The binding site on NirD, the small subunit of nitrite reductase, posed a problem of mixed chemistry. Aromatic and aliphatic side chains lay among charges of both signs, spread over strands and loops. A binder had to cover the greasy parts without leaving polar groups short of partners.

The target sequence: MWQKVATISEIEEGQAKPVDAGGKPVALFKVEGQFYALDNTCPHRGGPLGEGYLKGTEVTCPWHAWTFDVKTGACQGIPGVKQATFPVKIEGDDVLVDV

The starting design, a 67-residue minibinder: GPEEERESLAVVRRLIREKGIKPSFERRMVDALHFYREGYREQGVDSPPEAIARRFYEDFRRVIEHQ

Predicted complex (target, then binder):
Amino acid sequence: MWQKVATISEIEEGQAKPVDAGGKPVALFKVEGQFYALDNTCPHRGGPLGEGYLKGTEVTCPWHAWTFDVKTGACQGIPGVKQATFPVKIEGDDVLVDV
Amino acid sequence: GPEEERESLAVVRRLIREKGIKPSFERRMVDALHFYREGYREQGVDSPPEAIARRFYEDFRRVIEHQ
């Protein structure tokens, strides 16, 4: 189900931001003009990925530094660990995430 | 195990020295490394202690750089 989570102006290039998608915590990222979404809850210890540090296409959880590709959800260095991803679309000025 | 944790820690401490990381961040890095390694163990991933330590260092310096 598509949920409005932000407006385009709320997110800057290179920003990670926690958003609410109809009650589901989602981490929203803007990279090279494109938006990506991961489940906000790090699978390690539950740290908030949307409060993490985005460099290129990788977000680093602020708690214990697990790092994920925001496009694919793949955890760097740990095969088989993958964070849930969600489709993102833009309608007018609205950023929508399909959760 | 304990020996693997000691090896990872030694690598991280060497990197801290070589890169001039402030002593105030060393304790935080050491504590975080413990949990970082537990994540590998919990996922059943068998990786060399040095590889874990080097990946940890690259990941965790992003946390430091935002301080």

This helical binder met the target mainly through its second and third helices, and each trial altered the best design so far. All structures were modelled, and every verdict on binding is a prediction from those models, not a measurement.

## Trial 1: F35E/Q43Y

In the binder's second helix, Phe35 rested against the target's His64 and made a backbone hydrogen bond to His44, while Gln43 touched the target's Ile78 and Val81. Predicted affinity for the F35E/Q43Y variant went up, and both substitutions were kept.

Glu35 preserved the old contacts and added a salt bridge to the target's Arg45, which the binder's Glu38 gave up. Tyr43 lay against the target's Trp66 and Val81 and hydrogen-bonded to the backbone of Pro43. A carboxylate beside an arginine and a ring on a hydrophobic patch both made chemical sense, but their contributions could not be separated.

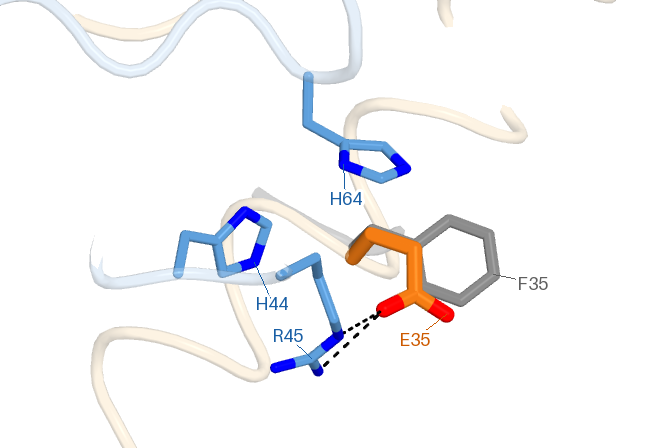
F35E beside the target's His44, Arg45 and His64, with the old side chain in gray, the new one in orange and target residues in blue. Throughout, dashed lines are the polar contacts of just the one model drawn; the discussion ignores those that don't recur across predictions.

## Trial 2: D59L

Asp59, in the binder's third helix, touched the target's Ala65 and hydrogen-bonded to Thr67. The effect of D59L on predicted binding was strongly detrimental, and it was discarded.

The variant could not be placed reliably on the target. Leucine is close to aspartate in size but has no polar tip, suggesting that this position needed a hydrogen-bonding side chain.

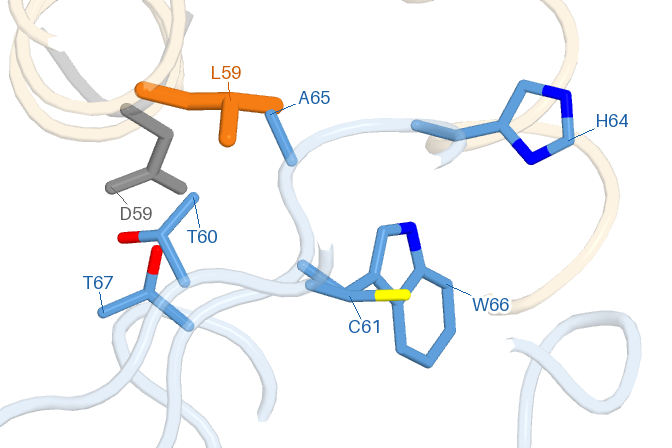
D59L overlaid on the earlier design's pose, with the target's Thr60, Cys61, His64, Ala65, Trp66 and Thr67.

## Trial 3: R55S

The binder's Arg55, also in the third helix, leaned on Gln76 in a target loop. The thing to know about R55S is that it weakened the predicted interaction, so arginine stayed.

Ser55 made no lasting contact with the target. It was probably too short to span the gap that arginine had crossed.

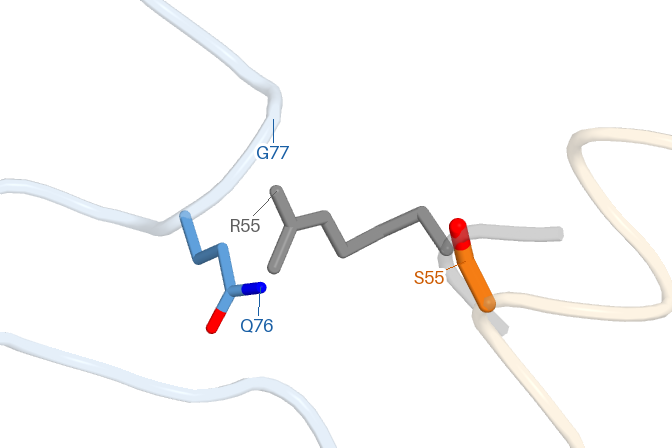
R55S with the target's Gln76 and Gly77.

## Trial 4: Y36H/R55L

The binder's Tyr36 lay over Ala65 and Trp66 on a target strand, and Arg55 still touched the target's Gln76. Variant Y36H/R55L was predicted to be sharply affinity-lowering and was dropped.

No dependable binding arrangement emerged. Histidine offered a smaller, more polar ring for a hydrophobic surface, and leucine lacked arginine's reach. Either could have been responsible.

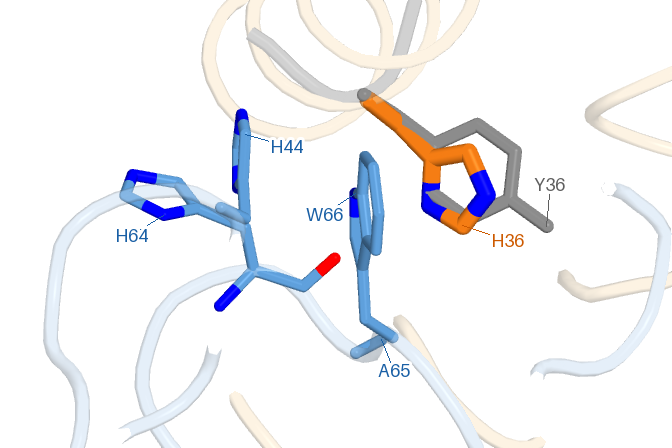
Y36H with the target's His44, His64, Ala65 and Trp66.

## Trial 5: D59Y

This trial returned to the binder's Asp59, with its contact to the target's Ala65 and hydrogen bond to Thr67. Predicted affinity for the D59Y variant rose greatly, making it the best design so far.

Tyr59 lay against the target's Thr67 and Gln76 and hydrogen-bonded to Glu58. Elsewhere, the binder's Arg28 gained a hydrogen bond to the target's Pro62 backbone, Ala32 met the target's His64, and Arg55 met its Gly77. Tyrosine probably succeeded by combining a broad packing surface with a polar tip, whereas aspartate offered mainly polarity and leucine only packing.

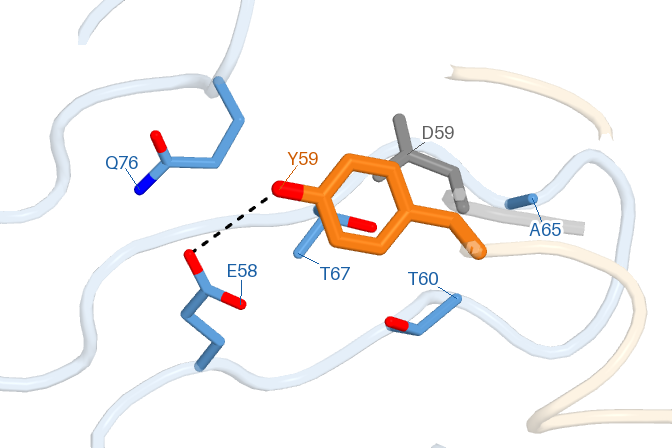
D59Y with the target's Glu58, Thr60, Ala65, Thr67 and Gln76.

## Trial 6: R54E/R62N

In the binder's third helix, Arg54 had no regular target partner. Arg62 touched the target's Tyr53 and Lys55 and formed a salt bridge with Glu58, though this put its positive charge near that of Lys55. The effect of R54E/R62N on modelled binding was severely detrimental, and the pair was rejected.

The model gave no trustworthy complex. Losing the salt bridge might have mattered, as might reversing a charge on the helix, but this trial could not distinguish them.

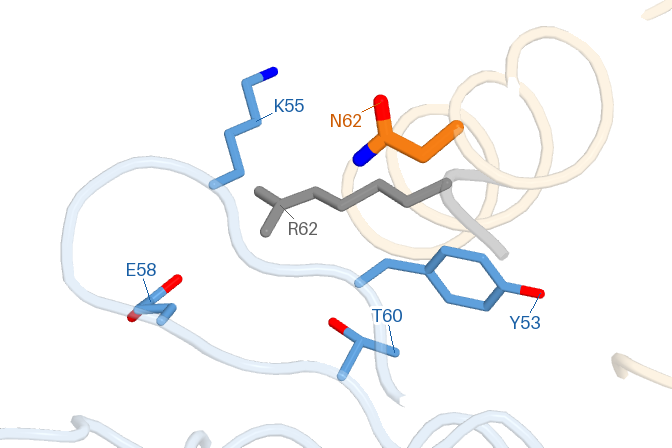
R62N with the target's Tyr53, Lys55, Glu58 and Thr60.

## Trial 7: F25K/R61S/R62N

The binder's Phe25, in the second helix, and Arg61, in the third, did not consistently touch the target. Arg62 again sat by the target's Tyr53, Lys55 and Glu58. F25K/R61S/R62N strengthened the predicted interaction, and all three substitutions were carried forward.

Lys25 and Ser61 remained out of contact. Asn62 kept only the contact with Tyr53, shedding both the salt bridge and the nearby like charge. The binder's Phe60 gained a contact with the target's Trp63, while Arg55 left Gly77. No single substitution could take the credit, but asparagine was evidently tolerable here, which cast suspicion on R54E in the previous trial.

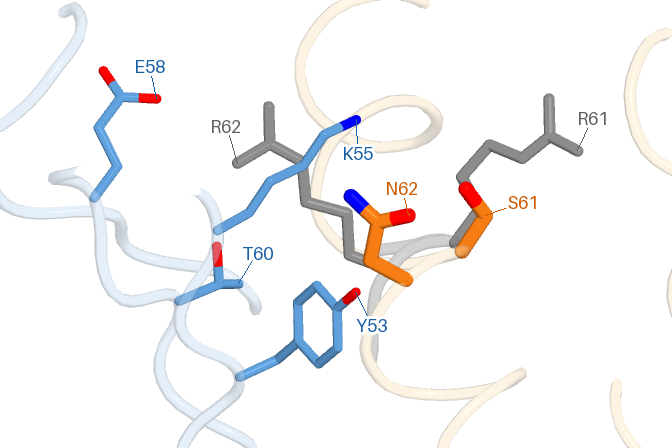
R62N and R61S with the target's Tyr53, Lys55, Glu58 and Thr60.

## Trial 8: F60Y/N62F/H66F

Along the binder's third helix, Phe60 nestled against the target's Trp63, His64 and Ala65, while Asn62 and His66 both touched its Tyr53. Variant F60Y/N62F/H66F was computed to be strongly affinity-lowering and was set aside.

Both new phenylalanines touched Tyr53, and Phe62 also reached Lys55, but Tyr60 retained only Ala65. The binder's Arg28 lost its hydrogen bond to the target's Pro62, and Phe56 came off the target's Ala65. The added bulk may have shifted the helix, trading central contacts for peripheral ones.

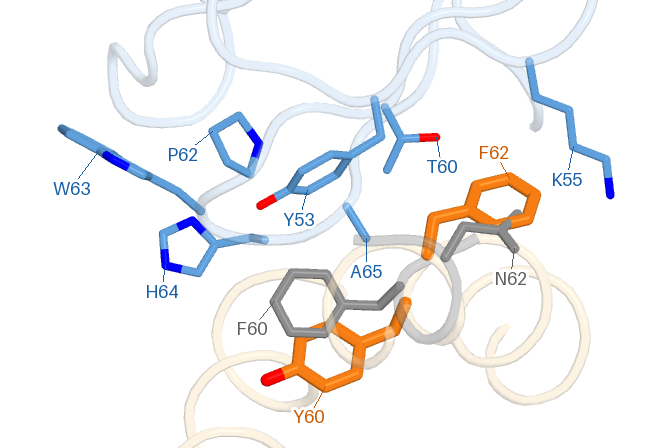
F60Y and N62F with the target's Tyr53, Lys55, Thr60, Pro62, Trp63, His64 and Ala65.

## Trial 9: F60Y

Here the binder's Phe60, against the target's Trp63, His64 and Ala65, was changed alone. Predicted affinity for the F60Y variant went down, so phenylalanine was retained.

Tyr60 held on to His64 and Ala65 but lost Trp63, and the binder's Arg28 again lost its hydrogen bond. The spot seemed to have little room for a hydroxyl. This drop was smaller than the previous one, implying that N62F, H66F or both had added to that loss.

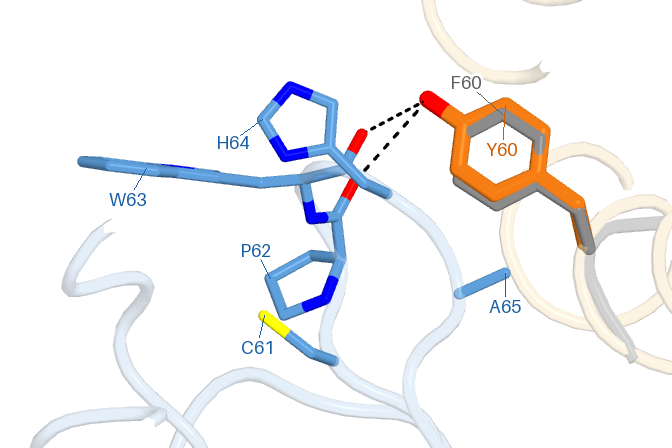
F60Y with the target's Cys61, Pro62, Trp63, His64 and Ala65.

## Trial 10: Y36M

The binder's Tyr36, in the second helix, still covered the target's Ala65 and Trp66. The effect of Y36M on predicted binding was highly detrimental, and tyrosine stayed.

The variant found no convincing position on the target. Methionine is hydrophobic but flexible, so the site probably needed a broad, rigid ring. That reading also fitted the earlier result with the smaller histidine, although R55L had accompanied it.

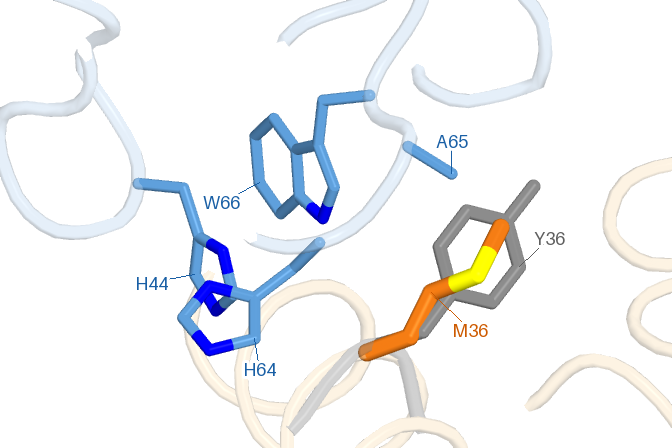
Y36M with the target's His44, His64, Ala65 and Trp66.

## Trial 11: E35I/E38I/F56I

The binder's Glu35 engaged the target's His44, Arg45 and His64, Glu38 only grazed that arginine, and Phe56 sat on the target's Ala65. E35I/E38I/F56I greatly weakened the modelled interaction and was not kept.

The complex was too uncertain for its contacts to be read. Plausible costs included removing acids near Arg45, losing a ring over Ala65, and putting beta-branched side chains into helices.

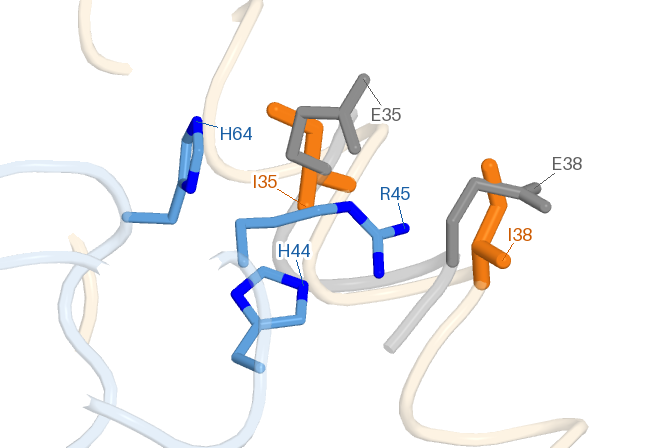
E35I and E38I overlaid on the earlier design's pose, with the target's His44, Arg45 and His64.

## Trial 12: F56K/F60V/V63F

On the binder's third helix, Phe56 touched the target's Ala65, Phe60 its Trp63, His64 and Ala65, and Val63 its Thr60 and Pro62. Variant F56K/F60V/V63F was predicted to be heavily affinity-lowering and was abandoned.

No reliable docking resulted. The substitutions put a charge on a nonpolar face, shrank one side chain and enlarged another, and any of these could have spoiled the fit.

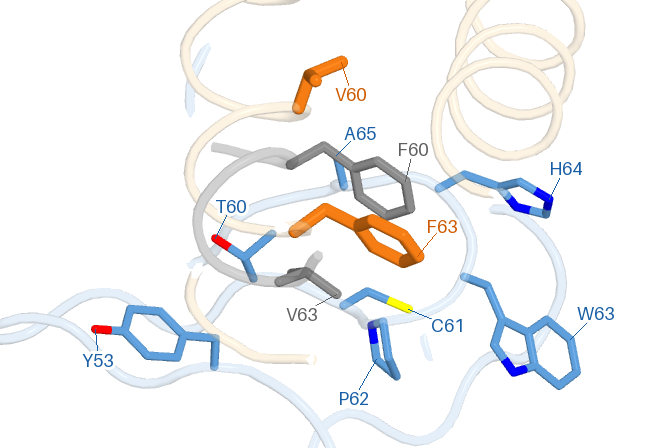
V63F and F60V overlaid on the earlier design's pose, with the target's Tyr53, Thr60, Cys61, Pro62, Trp63, His64 and Ala65.

## Trial 13: E38D/Y40W/E42M

In the binder's second helix, Glu38 brushed the target's Arg45 and Glu42 formed a salt bridge with it. Tyr40 lay against the target's Gly77 and Ile78 and hydrogen-bonded to the Gln76 backbone. Predicted affinity for the E38D/Y40W/E42M variant fell steeply, and it was discarded.

Asp38 picked up a salt bridge to Arg45, but Met42 had no partner. Trp40 touched Trp66, Gly77 and Ile78 without making the hydrogen bond, and the binder's Phe60 lost the target's His64. The new salt bridge apparently could not offset these losses.

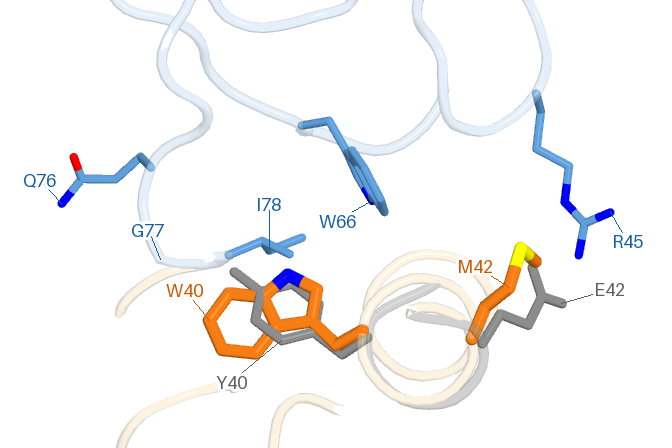
Y40W and E42M with the target's Arg45, Trp66, Gln76, Gly77 and Ile78.

## Trial 14: E35K/V45M/N62D

The binder's Glu35 paired with the target's Arg45 beside His44 and His64. Val45, in a binder loop, touched the target's Ile78, and Asn62 touched its Tyr53. The effect of E35K/V45M/N62D on computed binding was very detrimental, so none was adopted.

The model did not settle on a credible complex. Lys35 would have faced a like charge in Arg45, and Asp62 might have been repelled by the target's Glu58, but neither cause was isolated.

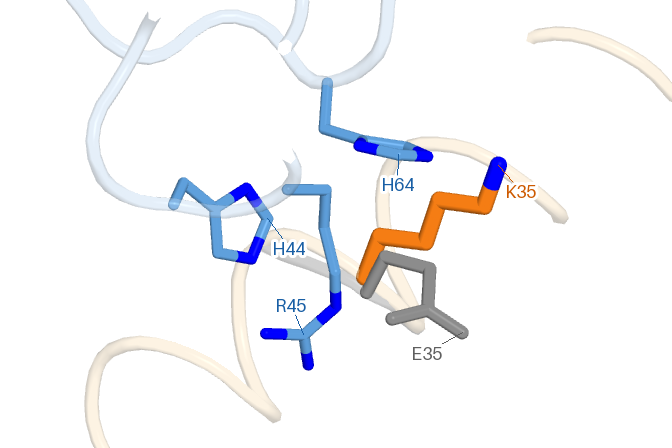
E35K overlaid on the earlier design's pose, with the target's His44, Arg45 and His64.

## Trial 15: L9V

Leu9 sat in the binder's first helix, with no persistent target contact. The thing to know about L9V is that it strengthened the predicted interaction, and it was kept.

Val9 also stayed clear of the target, and the binder's Tyr59 actually lost its contact with the target's Gln76. The contacts did not explain the gain.

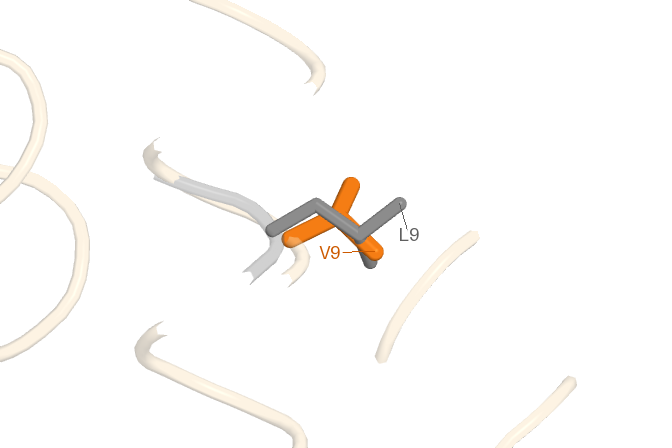
L9V, with no target residue near enough to be drawn.

## Trial 16: E38Y/V45Q

The binder's Glu38 skimmed the target's Arg45, and its loop residue Val45 rested on the target's Ile78. Variant E38Y/V45Q was predicted to be strongly affinity-lowering and was rejected.

Tyr38 hardly reached Arg45, and Gln45 touched the target's Pro79 instead of Ile78. The binder's Tyr59 regained Gln76, but Tyr40 lost both Trp66 and its hydrogen bond to the Gln76 backbone, and Glu42 lost its salt bridge. The substitutions seemed to have unsettled this end of the second helix.

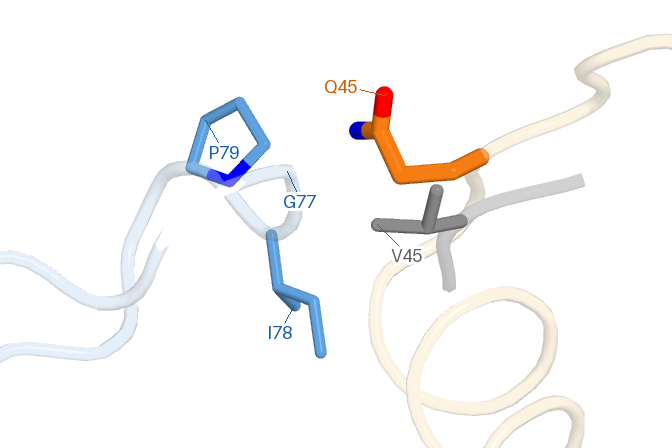
V45Q with the target's Gly77, Ile78 and Pro79.

## What the predictions favored

The best design overall came from trial 15 and carried L9V/F25K/F35E/Q43Y/D59Y/R61S/R62N. Its modelled interface was confident, and its predicted binding was far better than that of the starting design.

The final sequence: GPEEERESVAVVRRLIREKGIKPSKERRMVDALHEYREGYREYGVDSPPEAIARRFYEYFSNVIEHQ

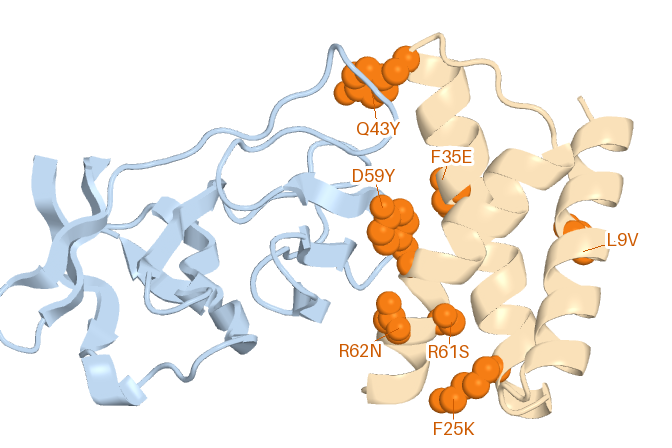
The whole final complex, with the target in pale blue, the binder in pale orange and side chains that differ from the start as orange spheres.

The predictions favored an aromatic center on the binder: Tyr36 over the target's Ala65 and Trp66, and Phe60, without a hydroxyl, against its Trp63, His64 and Ala65. At binder position 59, they favored a ring with a polar tip, able to cover the target's Thr67 and hydrogen-bond to Glu58. Length seemed to help at binder position 55. These preferences had support from single substitutions.

The other preferences rested on combined changes. The target's Arg45 appeared to want acids at binder positions 35 and 42. Its hydrophobic patch of Trp66, Ile78 and Val81 suited the binder's Tyr40, Tyr43 and Val45, with Tyr40 also bonding to the target backbone. The binder's Phe56 and Val63 supplied further nonpolar packing, and a neutral Asn62 sufficed beside the target's Tyr53.

The models argued against shrinking the central rings, putting leucine at position 59, facing the target's Arg45 with positive charge, or crowding its Tyr53 with phenylalanines. Above all, they favored side chains that added packing while still meeting the target's polar needs.